# Designing a minibinder for the edge of a peptidase sheet

This site on the S24 family peptidase of Fructilactobacillus sanfranciscensis poses a mixed chemical problem. A strand edge offers backbone hydrogen bonds, while greasy methionines and valines lie among charged and polar side chains. A 90-residue minibinder has to accommodate them together.

All structures and outcomes here are computed, so each verdict comes from a prediction and none from an experiment.

Target sequence: MNKQKQLIDKLVVKNGNYFVLSCIDNSMEPTIANGSQVVVHEQPDAENGQIAVVLFEDENTATLKRIKKTKTGVILTSDNSEYEPIILNKDKRGHILGIVKMEMKRF

Starting binder sequence: MNHFRAVLISLDGKEEYFEFSSEDDFTLDEDLLAVIIQAIKEFEEDDEDPYYFYFRFDEKNSKSGKAKDENGNEFEYEFKDNILVIKQIK

The two are predicted to dock like this:
Amino acid sequence: MNKQKQLIDKLVVKNGNYFVLSCIDNSMEPTIANGSQVVVHEQPDAENGQIAVVLFEDENTATLKRIKKTKTGVILTSDNSEYEPIILNKDKRGHILGIVKMEMKRF
Amino acid sequence: MNHFRAVLISLDGKEEYFEFSSEDDFTLDEDLLAVIIQAIKEFEEDDEDPYYFYFRFDEKNSKSGKAKDENGNEFEYEFKDNILVIKQIK
């Protein structure tokens, strides 16, 4: 049984079509560090190769995933190779809430 | 990959430093700058209460200007050479 970490994002701020989430897992490392914040542009679609916030319908949970569009559908990938891709289909449905525009870290 | 840094300078002179990175080019528009400033000024609170802050920006050029929040705090900001300096002035 594959164990997928759930990203439990906490909304930090929202203004206009932007919102900020705290990232609480390592699935997008090294691109997005665990514990950093991401600025998201709210939109219903993402382009191939963008990092999106995806809300899974059956779990009411959101996570950060890189979007891979194929002829037959959408595959969600993690930049951390320890995580397996997720295929969106009728048995695993998700909505794009927005795309990650930038990572923010205090240093 | 694009990188820039920000510093928030409080009234008492305290500085907080932040680093931002982005895979794509972006333009600092008023809404993006507002959400960045708000995120920098965030504070720990009871969970699950999202906050909305309104900043009113001087006008036409998103790279520098003044802003006010809903509590009357006033800031000057300038984004130049990949550094965003935000200084509270009131």
């Amino acid at each position: 049984m594959n164990k997928q970490k759930q990203l439990i994002d906490k909304l930090v701020v929202k203004n206009g079509n932007y919102f900020v989430l705290s990232c609480i897992d390592n699935s997008m490392e090294p691109t997005i560090a665990n514990g950093s914040q991401v600025v998201v542009h709210e939109q219903p679609d993402a382009e191939n190769g963008q990092i999106a916030v995806v809300l899974f319908e059956d779990e009411n949970t959101a996570t950060l995933k890189r979007i891979k569009k194929t002829k037959t559908g959408v595959i969600l990938t993690s930049d951390n190779s320890e995580y397996e891709p997720i295929i969106l289909n009728k048995d695993k449905r998700g909505h794009i809430l927005g795309i990650v525009k930038m990572e923010m870290k205090r240093f | 990959m694009n990188h820039f840094r920000a510093v928030l300078i409080s009234l008492d002179g305290k500085e907080e430093y932040f680093e931002f990175s982005s895979e794509d080019d972006f333009t600092l528009d008023e809404d993006l700058l507002a959400v960045i400033i708000q995120a920098i000024k965030e504070f720990e609170e009871d969970d699950e209460d999202p906050y909305y802050f309104y900043f009113r920006f001087d006008e036409k050029n998103s790279k520098s200007g003044k802003a006010k929040d809903e509590n009357g705090n006033e800031f000057e900001y300038e984004f130049k050479d990949n550094i965003l300096v935000i200084k509270q002035i009131k």

The binder's second strand pairs with the target's edge, and its first helix lies across the sheet. Each round changes binder residues in the running best, initially the starting design.

## Round 1: alanine 39 to histidine, tyrosine 51 to threonine

Helix residue Ala39 rests against target Val20 and Met104, while loop residue Tyr51 grazes target Val12 and Val13. Are these changes predicted to be deleterious to binding?

Result: Yes, deleterious, and both are dropped. His39 keeps alanine's contacts and hydrogen-bonds to target Gln37, but Thr51 has no steady partner and binder Pro50 leaves target Leu11. Crowding at 39 or a loosened loop could be responsible.

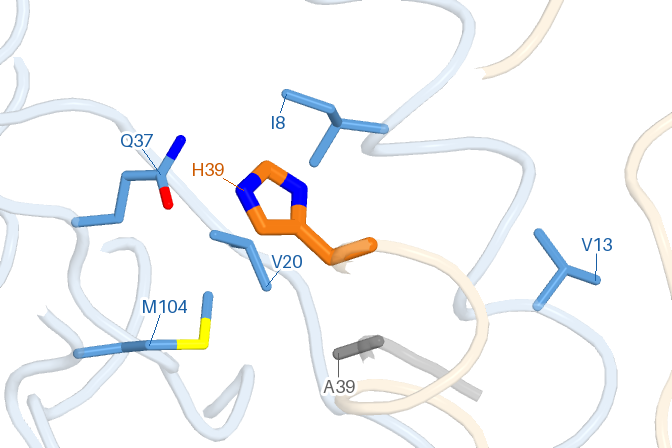
Alanine 39 to histidine near target Val20, Gln37 and Met104, with the old side chain gray, the new one orange and target residues blue. The close-ups each come from a single predicted structure, whose polar contacts are dashed; the text follows the consensus of the predictions, so the two can differ.

## Round 2: phenylalanine 20 to asparagine, alanine 39 to leucine

Strand residue Phe20 covers target Met102 and Met104, sharing the latter with binder Ala39. Does this variant enhance predicted binding?

Result: No, it reduces it, and the starting design stays. The binder shifts, Asn20 retains only Met102, and Leu39 scarcely reaches Met104. A small polar amide probably suits the methionines poorly, and leucine may not fit alanine's space.

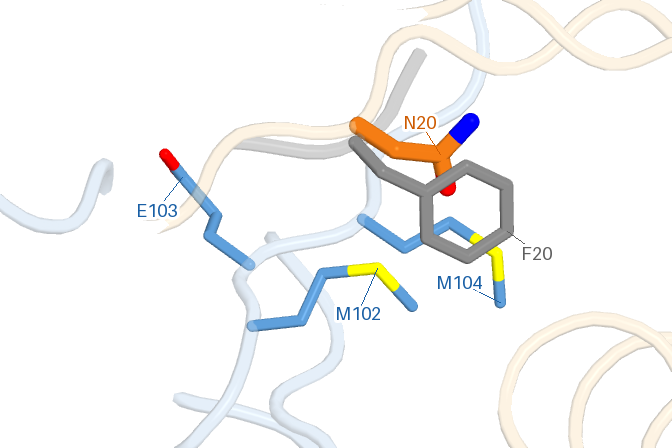
Phenylalanine 20 to asparagine beside target Met102 and Met104.

## Round 3: phenylalanine 18 to proline, glutamate 48 to phenylalanine

Strand residue Phe18 lies against target Met104 and Arg106; loop residue Glu48 brushes target Lys10. Is this variant predicted to bind more strongly?

Result: No, it appears weaker and is discarded. Pro18 keeps only Met104, Phe48 finds no steady partner, and binder Tyr17 loses its backbone bond to target Phe107. Proline, rigid and lacking an amide hydrogen, plausibly distorts the strand.

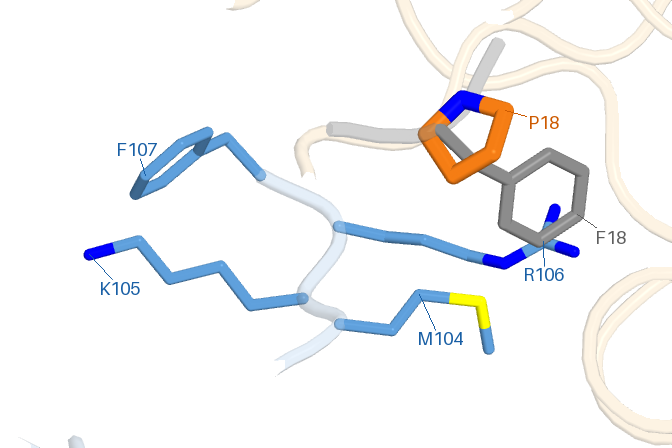
Phenylalanine 18 to proline beside target Met104 and Arg106.

## Round 4: glutamine 38 to tyrosine, phenylalanine 53 to tyrosine

Helix residue Gln38 meets target Val13, and loop residue Phe53 skims target Asn15. Should we expect worse binding than with the running best?

Result: No, about the same, so neither change is kept. Tyr38 still meets Val13, Tyr53 stays peripheral, and binder Asp31 gains a hydrogen bond to Asn15. The tyrosines seem to add little packing.

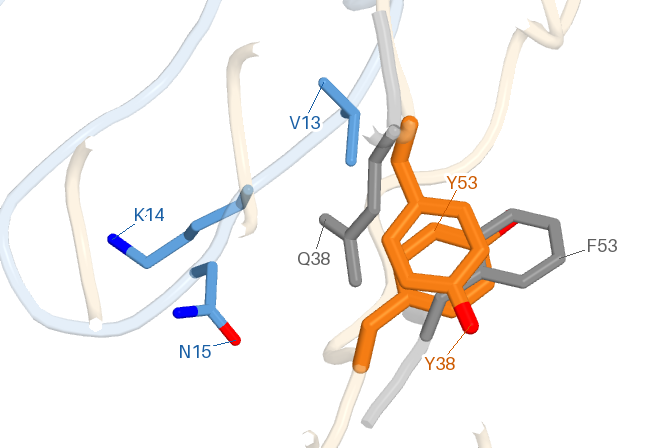
Glutamine 38 to tyrosine and phenylalanine 53 to tyrosine near target Val13, Lys14 and Asn15.

## Round 5: serine 22 to isoleucine, aspartate 29 to isoleucine

In the loop between strand and helix, Ser22 hydrogen-bonds to the backbone of target Lys101 and touches Met102. Asp29 grazes target Tyr18. Is this pair a predicted upgrade?

Result: No, a large downgrade, and it is rejected. The binder can no longer be placed reliably, so there are no new contacts to interpret. Two branched, greasy residues may disrupt this polar loop.

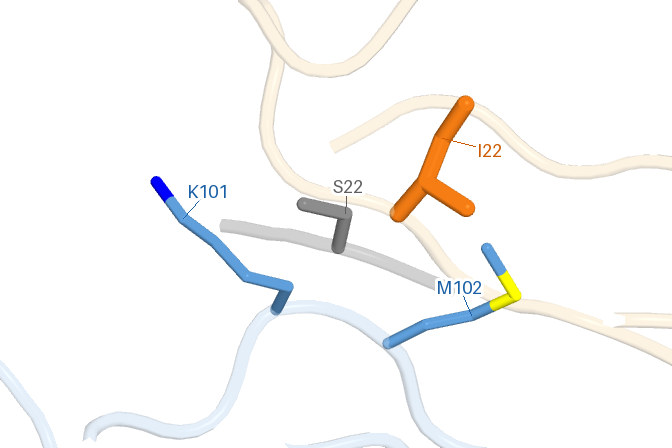
Serine 22 to isoleucine near target Lys101 and Met102.

## Round 6: glutamate 42 to lysine, glutamate 44 to valine

On the helix, Glu42 leans on target Val12, while Glu44 has no steady partner. What happens to predicted binding?

Result: It likely goes up, making this the running best. Lys42 spans target Val12 and Val13, and Val44 remains unengaged. Wider packing or removal of negative charge may help, but the two changes cannot be separated.

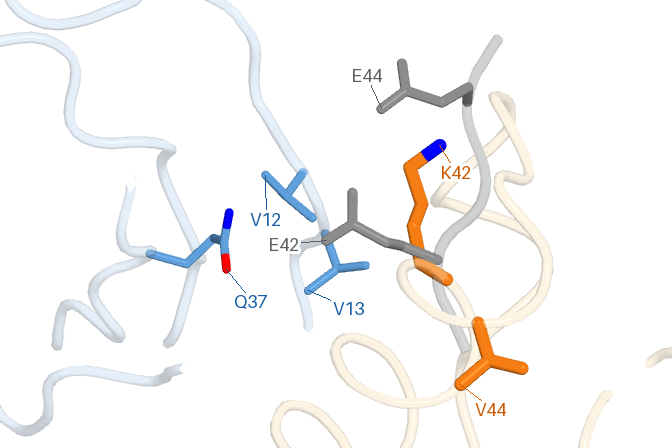
Glutamate 42 to lysine and glutamate 44 to valine with target Val12, Val13 and Gln37.

## Round 7: phenylalanine 26 to leucine, lysine 42 to isoleucine

Loop residue Phe26 touches target Met102, and Lys42 covers target Val12 and Val13. Are these changes deleterious to modelled binding?

Result: No, they are neutral and are not kept. Both new residues preserve those contacts, while Leu26 and binder Asp24 also engage target Lys101. Other hydrocarbon surfaces apparently serve as well.

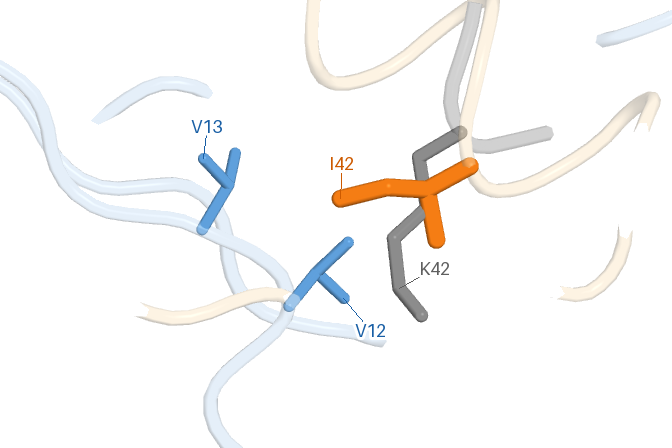
Lysine 42 to isoleucine beside target Val12 and Val13.

## Round 8: phenylalanine 18 to glutamate, proline 50 to valine

Phe18 spans target Met104 and Arg106; loop residue Pro50 now lacks a steady contact. Does this variant enhance predicted binding?

Result: No, it reduces it greatly and is dropped. Glu18 keeps Met104 and forms a salt bridge with Arg106, and Val50 reaches target Val13 and Lys14. However, binder Glu16 loses its own bridge to Arg106, Tyr17 its backbone pairing and Ile40 its packing. The new charge pair seems a poor substitute for the ring.

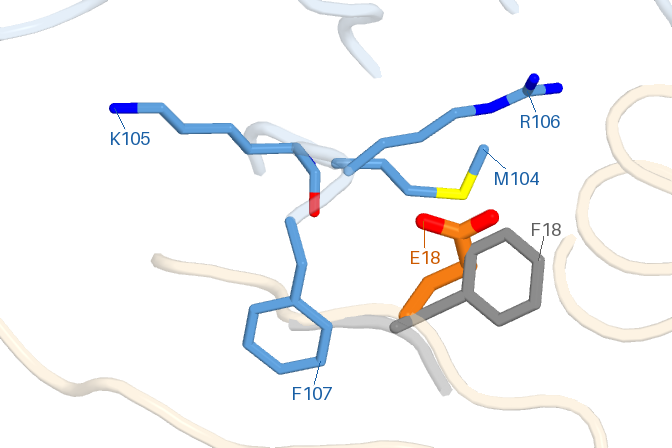
Phenylalanine 18 to glutamate beside target Met104 and Arg106.

## Round 9: threonine 27 to glutamate, phenylalanine 53 to tyrosine

Both residues sit in loops, and neither now touches the target consistently. Is this variant predicted to bind more strongly?

Result: Yes, it appears stronger and becomes the running best. Glu27 stays unengaged and Tyr53 only brushes target Asn15, so the contacts do not explain the gain. Tyr53 also appears in the neutral pair of round 4.

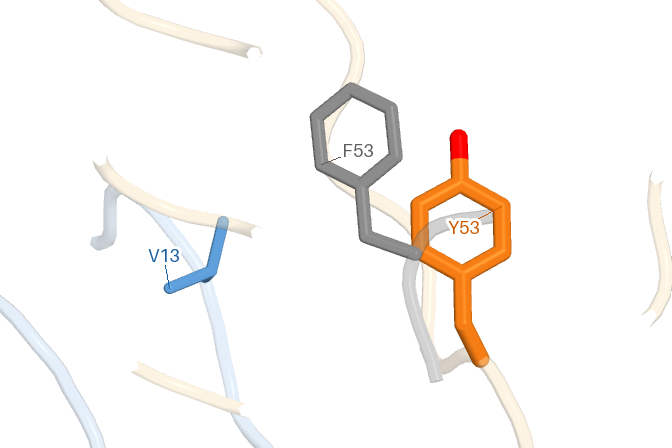
Phenylalanine 53 to tyrosine near target Val13.

## Round 10: aspartate 31 to asparagine, lysine 42 to tyrosine

Helix residue Asp31 makes a backbone hydrogen bond with target Asn15 and rests on target Tyr18. Lys42 touches target Val12. Should we expect worse binding?

Result: No, about the same, and the running best stands. Asn31 trades the bond for contact with target Gly16, and Tyr42 loses steady contact. Packing at 42 therefore looks dispensable.

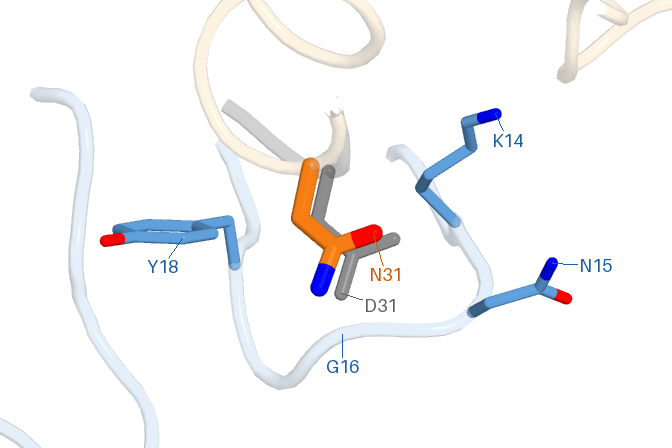
Aspartate 31 to asparagine near target Asn15, Gly16 and Tyr18.

## Round 11: glutamate 16 to histidine, phenylalanine 43 to glutamate

Strand residue Glu16 forms a salt bridge with target Arg106. Helix residue Phe43 lies against target Gln37, Met104 and Arg106. Is this pair a predicted upgrade?

Result: Yes, an upgrade, and both changes carry forward. His16 hydrogen-bonds to Arg106, while Glu43 touches that arginine and hydrogen-bonds to Gln37. Glutamate may suit this polar corner better than a ring, though either change could be responsible.

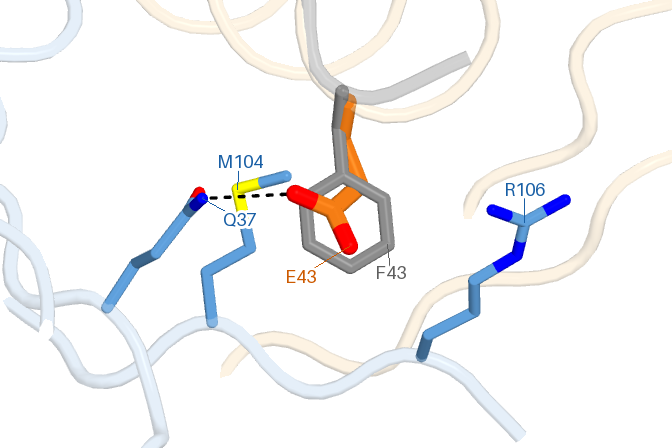
Phenylalanine 43 to glutamate among target Gln37, Met104 and Arg106.

## Round 12: serine 21 to glycine, valine 44 to phenylalanine

Strand residue Ser21 pairs its backbone with target Glu103, and Val44 grazes target Arg106. What happens to predicted binding?

Result: It likely falls sharply, so the pair is rejected. Gly21 keeps the pairing and Phe44 settles against Arg106, but binder Gln38 loses a hydrogen bond to target Asn15. These small differences hardly explain so large a fall.

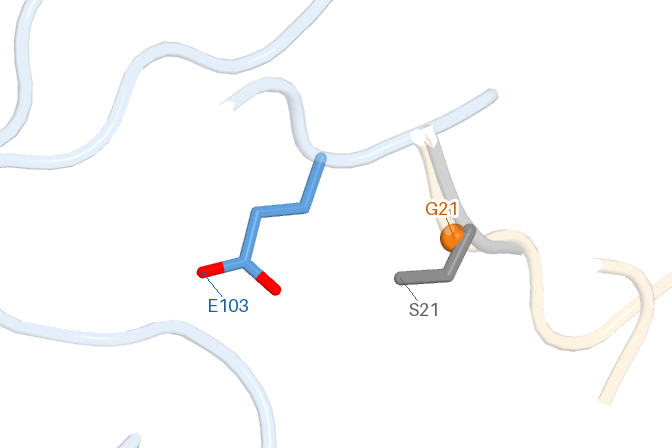
Serine 21 to glycine opposite target Glu103.

## Round 13: glutamate 19 to proline, glutamate 43 to aspartate

Strand residue Glu19 pairs with the backbone of target Lys105 and touches Phe107; Glu43 engages target Gln37 and Arg106. Are these changes deleterious to computed binding?

Result: Yes, deleterious, and neither is kept. Pro19 retains a backbone bond and Asp43 forms a salt bridge with Arg106, but the Gln37 bond disappears. Binder Arg5, His16 and Tyr17 also lose interactions with the target's tail, suggesting that proline unsettles the strand.

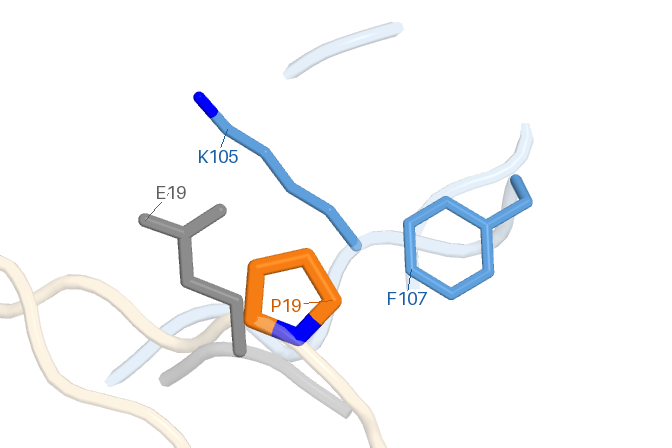
Glutamate 19 to proline beside target Lys105 and Phe107.

## Round 14: aspartate 29 to glutamate, tyrosine 53 to histidine

From their loops, Asp29 skims target Tyr18 and Tyr53 skims target Lys14 and Asn15. Does this variant enhance predicted binding?

Result: No, it is essentially unaltered, and the running best stays. The longer Glu29 reaches Tyr18 and hydrogen-bonds to it, while His53 remains marginal. Competition from water may limit the new bond's value.

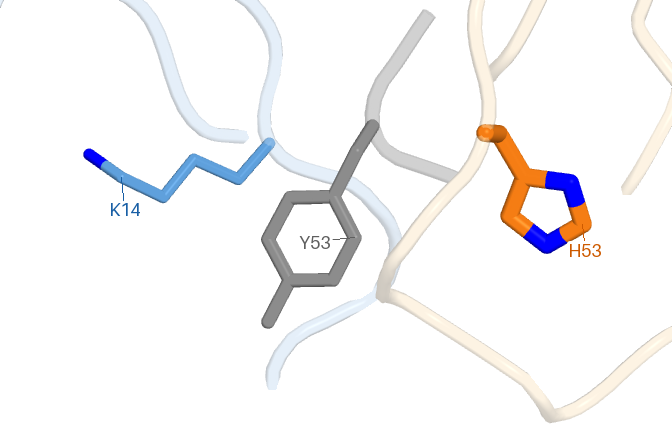
Tyrosine 53 to histidine near target Lys14.

## Round 15: phenylalanine 18 to lysine, serine 21 to alanine

Along the strand, Phe18 covers target Met104 and Arg106, and Ser21 pairs with target Glu103. Is this variant predicted to bind more strongly?

Result: No, it appears far weaker and is discarded. Ala21 stays paired, but Lys18 abandons Met104, and binder His16, Tyr17 and Glu43 lose hydrogen bonds. Losing the ring probably hurts, as may a positive charge near Arg106.

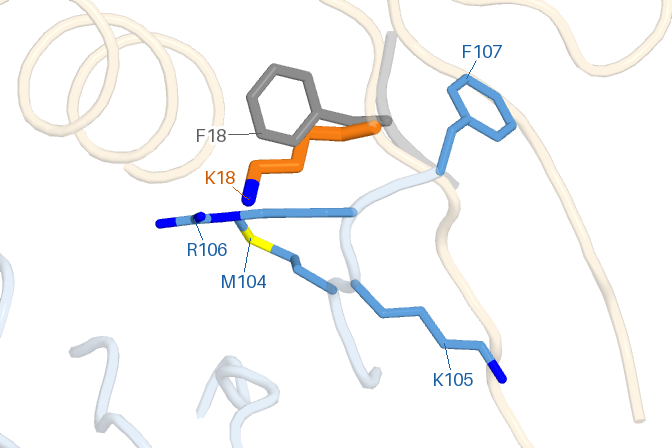
Phenylalanine 18 to lysine near target Met104, Lys105, Arg106 and Phe107.

## Round 16: glutamate 23 to leucine, alanine 39 to valine

Loop residue Glu23 forms a salt bridge with target Arg66, close to the like-charged target Asp79. Ala39 sits against target Val20 and Met104. Should we expect worse binding?

Result: Yes, worse than the running best, which stays. Leu23 gains packing with target Ile32, Val100 and Met102 and a backbone bond to Lys101, while Val39 adds target Val13. The lost salt bridge or extra bulk at 39 may outweigh these gains.

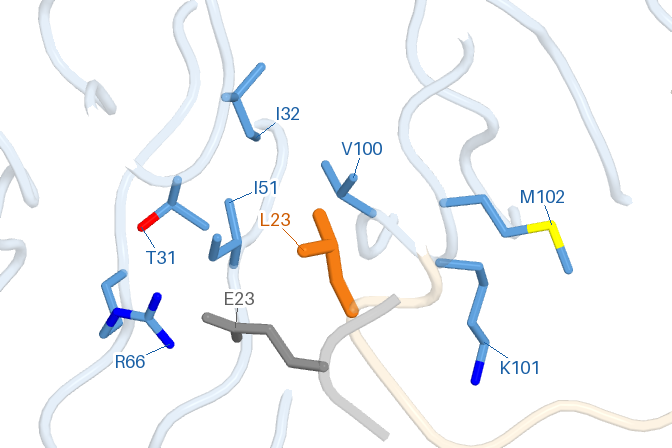
Glutamate 23 to leucine among target Ile32, Arg66, Val100 and Met102.

## The resulting design

The overall best comes from round 11 and is predicted to bind far better than the start. It carries glutamate 16 to histidine, threonine 27 to glutamate, glutamate 42 to lysine, phenylalanine 43 to glutamate, glutamate 44 to valine and phenylalanine 53 to tyrosine.

Final binder sequence: MNHFRAVLISLDGKEHYFEFSSEDDFELDEDLLAVIIQAIKKEVEDDEDPYYYYFRFDEKNSKSGKAKDENGNEFEYEFKDNILVIKQIK

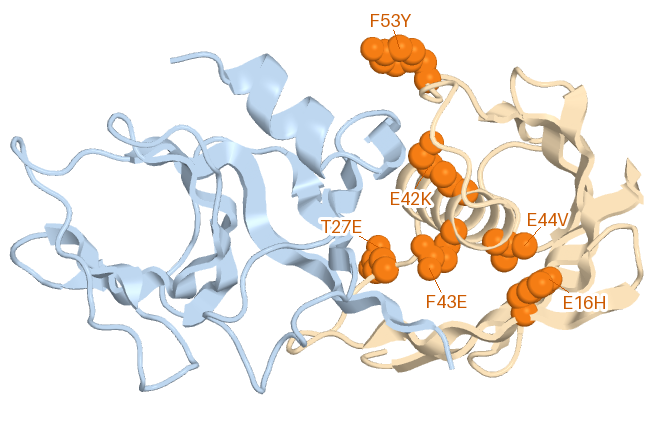
The whole final complex, with the target pale blue, the binder pale orange and side chains that differ from the start as orange spheres.

## What this target wants

Because the changes come in pairs, preferences at single positions are inferences. The predictions favor a regular strand in which binder residues 17, 19 and 21 pair with target Phe107, Lys105 and Glu103. They also favor aromatic cover from binder Phe18 and Phe20 over the target's methionines, a small alanine at 39, and polar His16 and Glu43 around target Arg106 and Gln37. Binder Ser22 and Glu23 appear worth keeping, whereas positions 26, 31, 38, 42 and 53 tolerate some variety.

The predictions disfavor proline in the pairing strand, charge at 18, added bulk at 39, and greasy replacements for the polar residues between strand and helix. Extra contacts seem worth little if they disturb the strand pairing or the packing around target Met102 and Met104.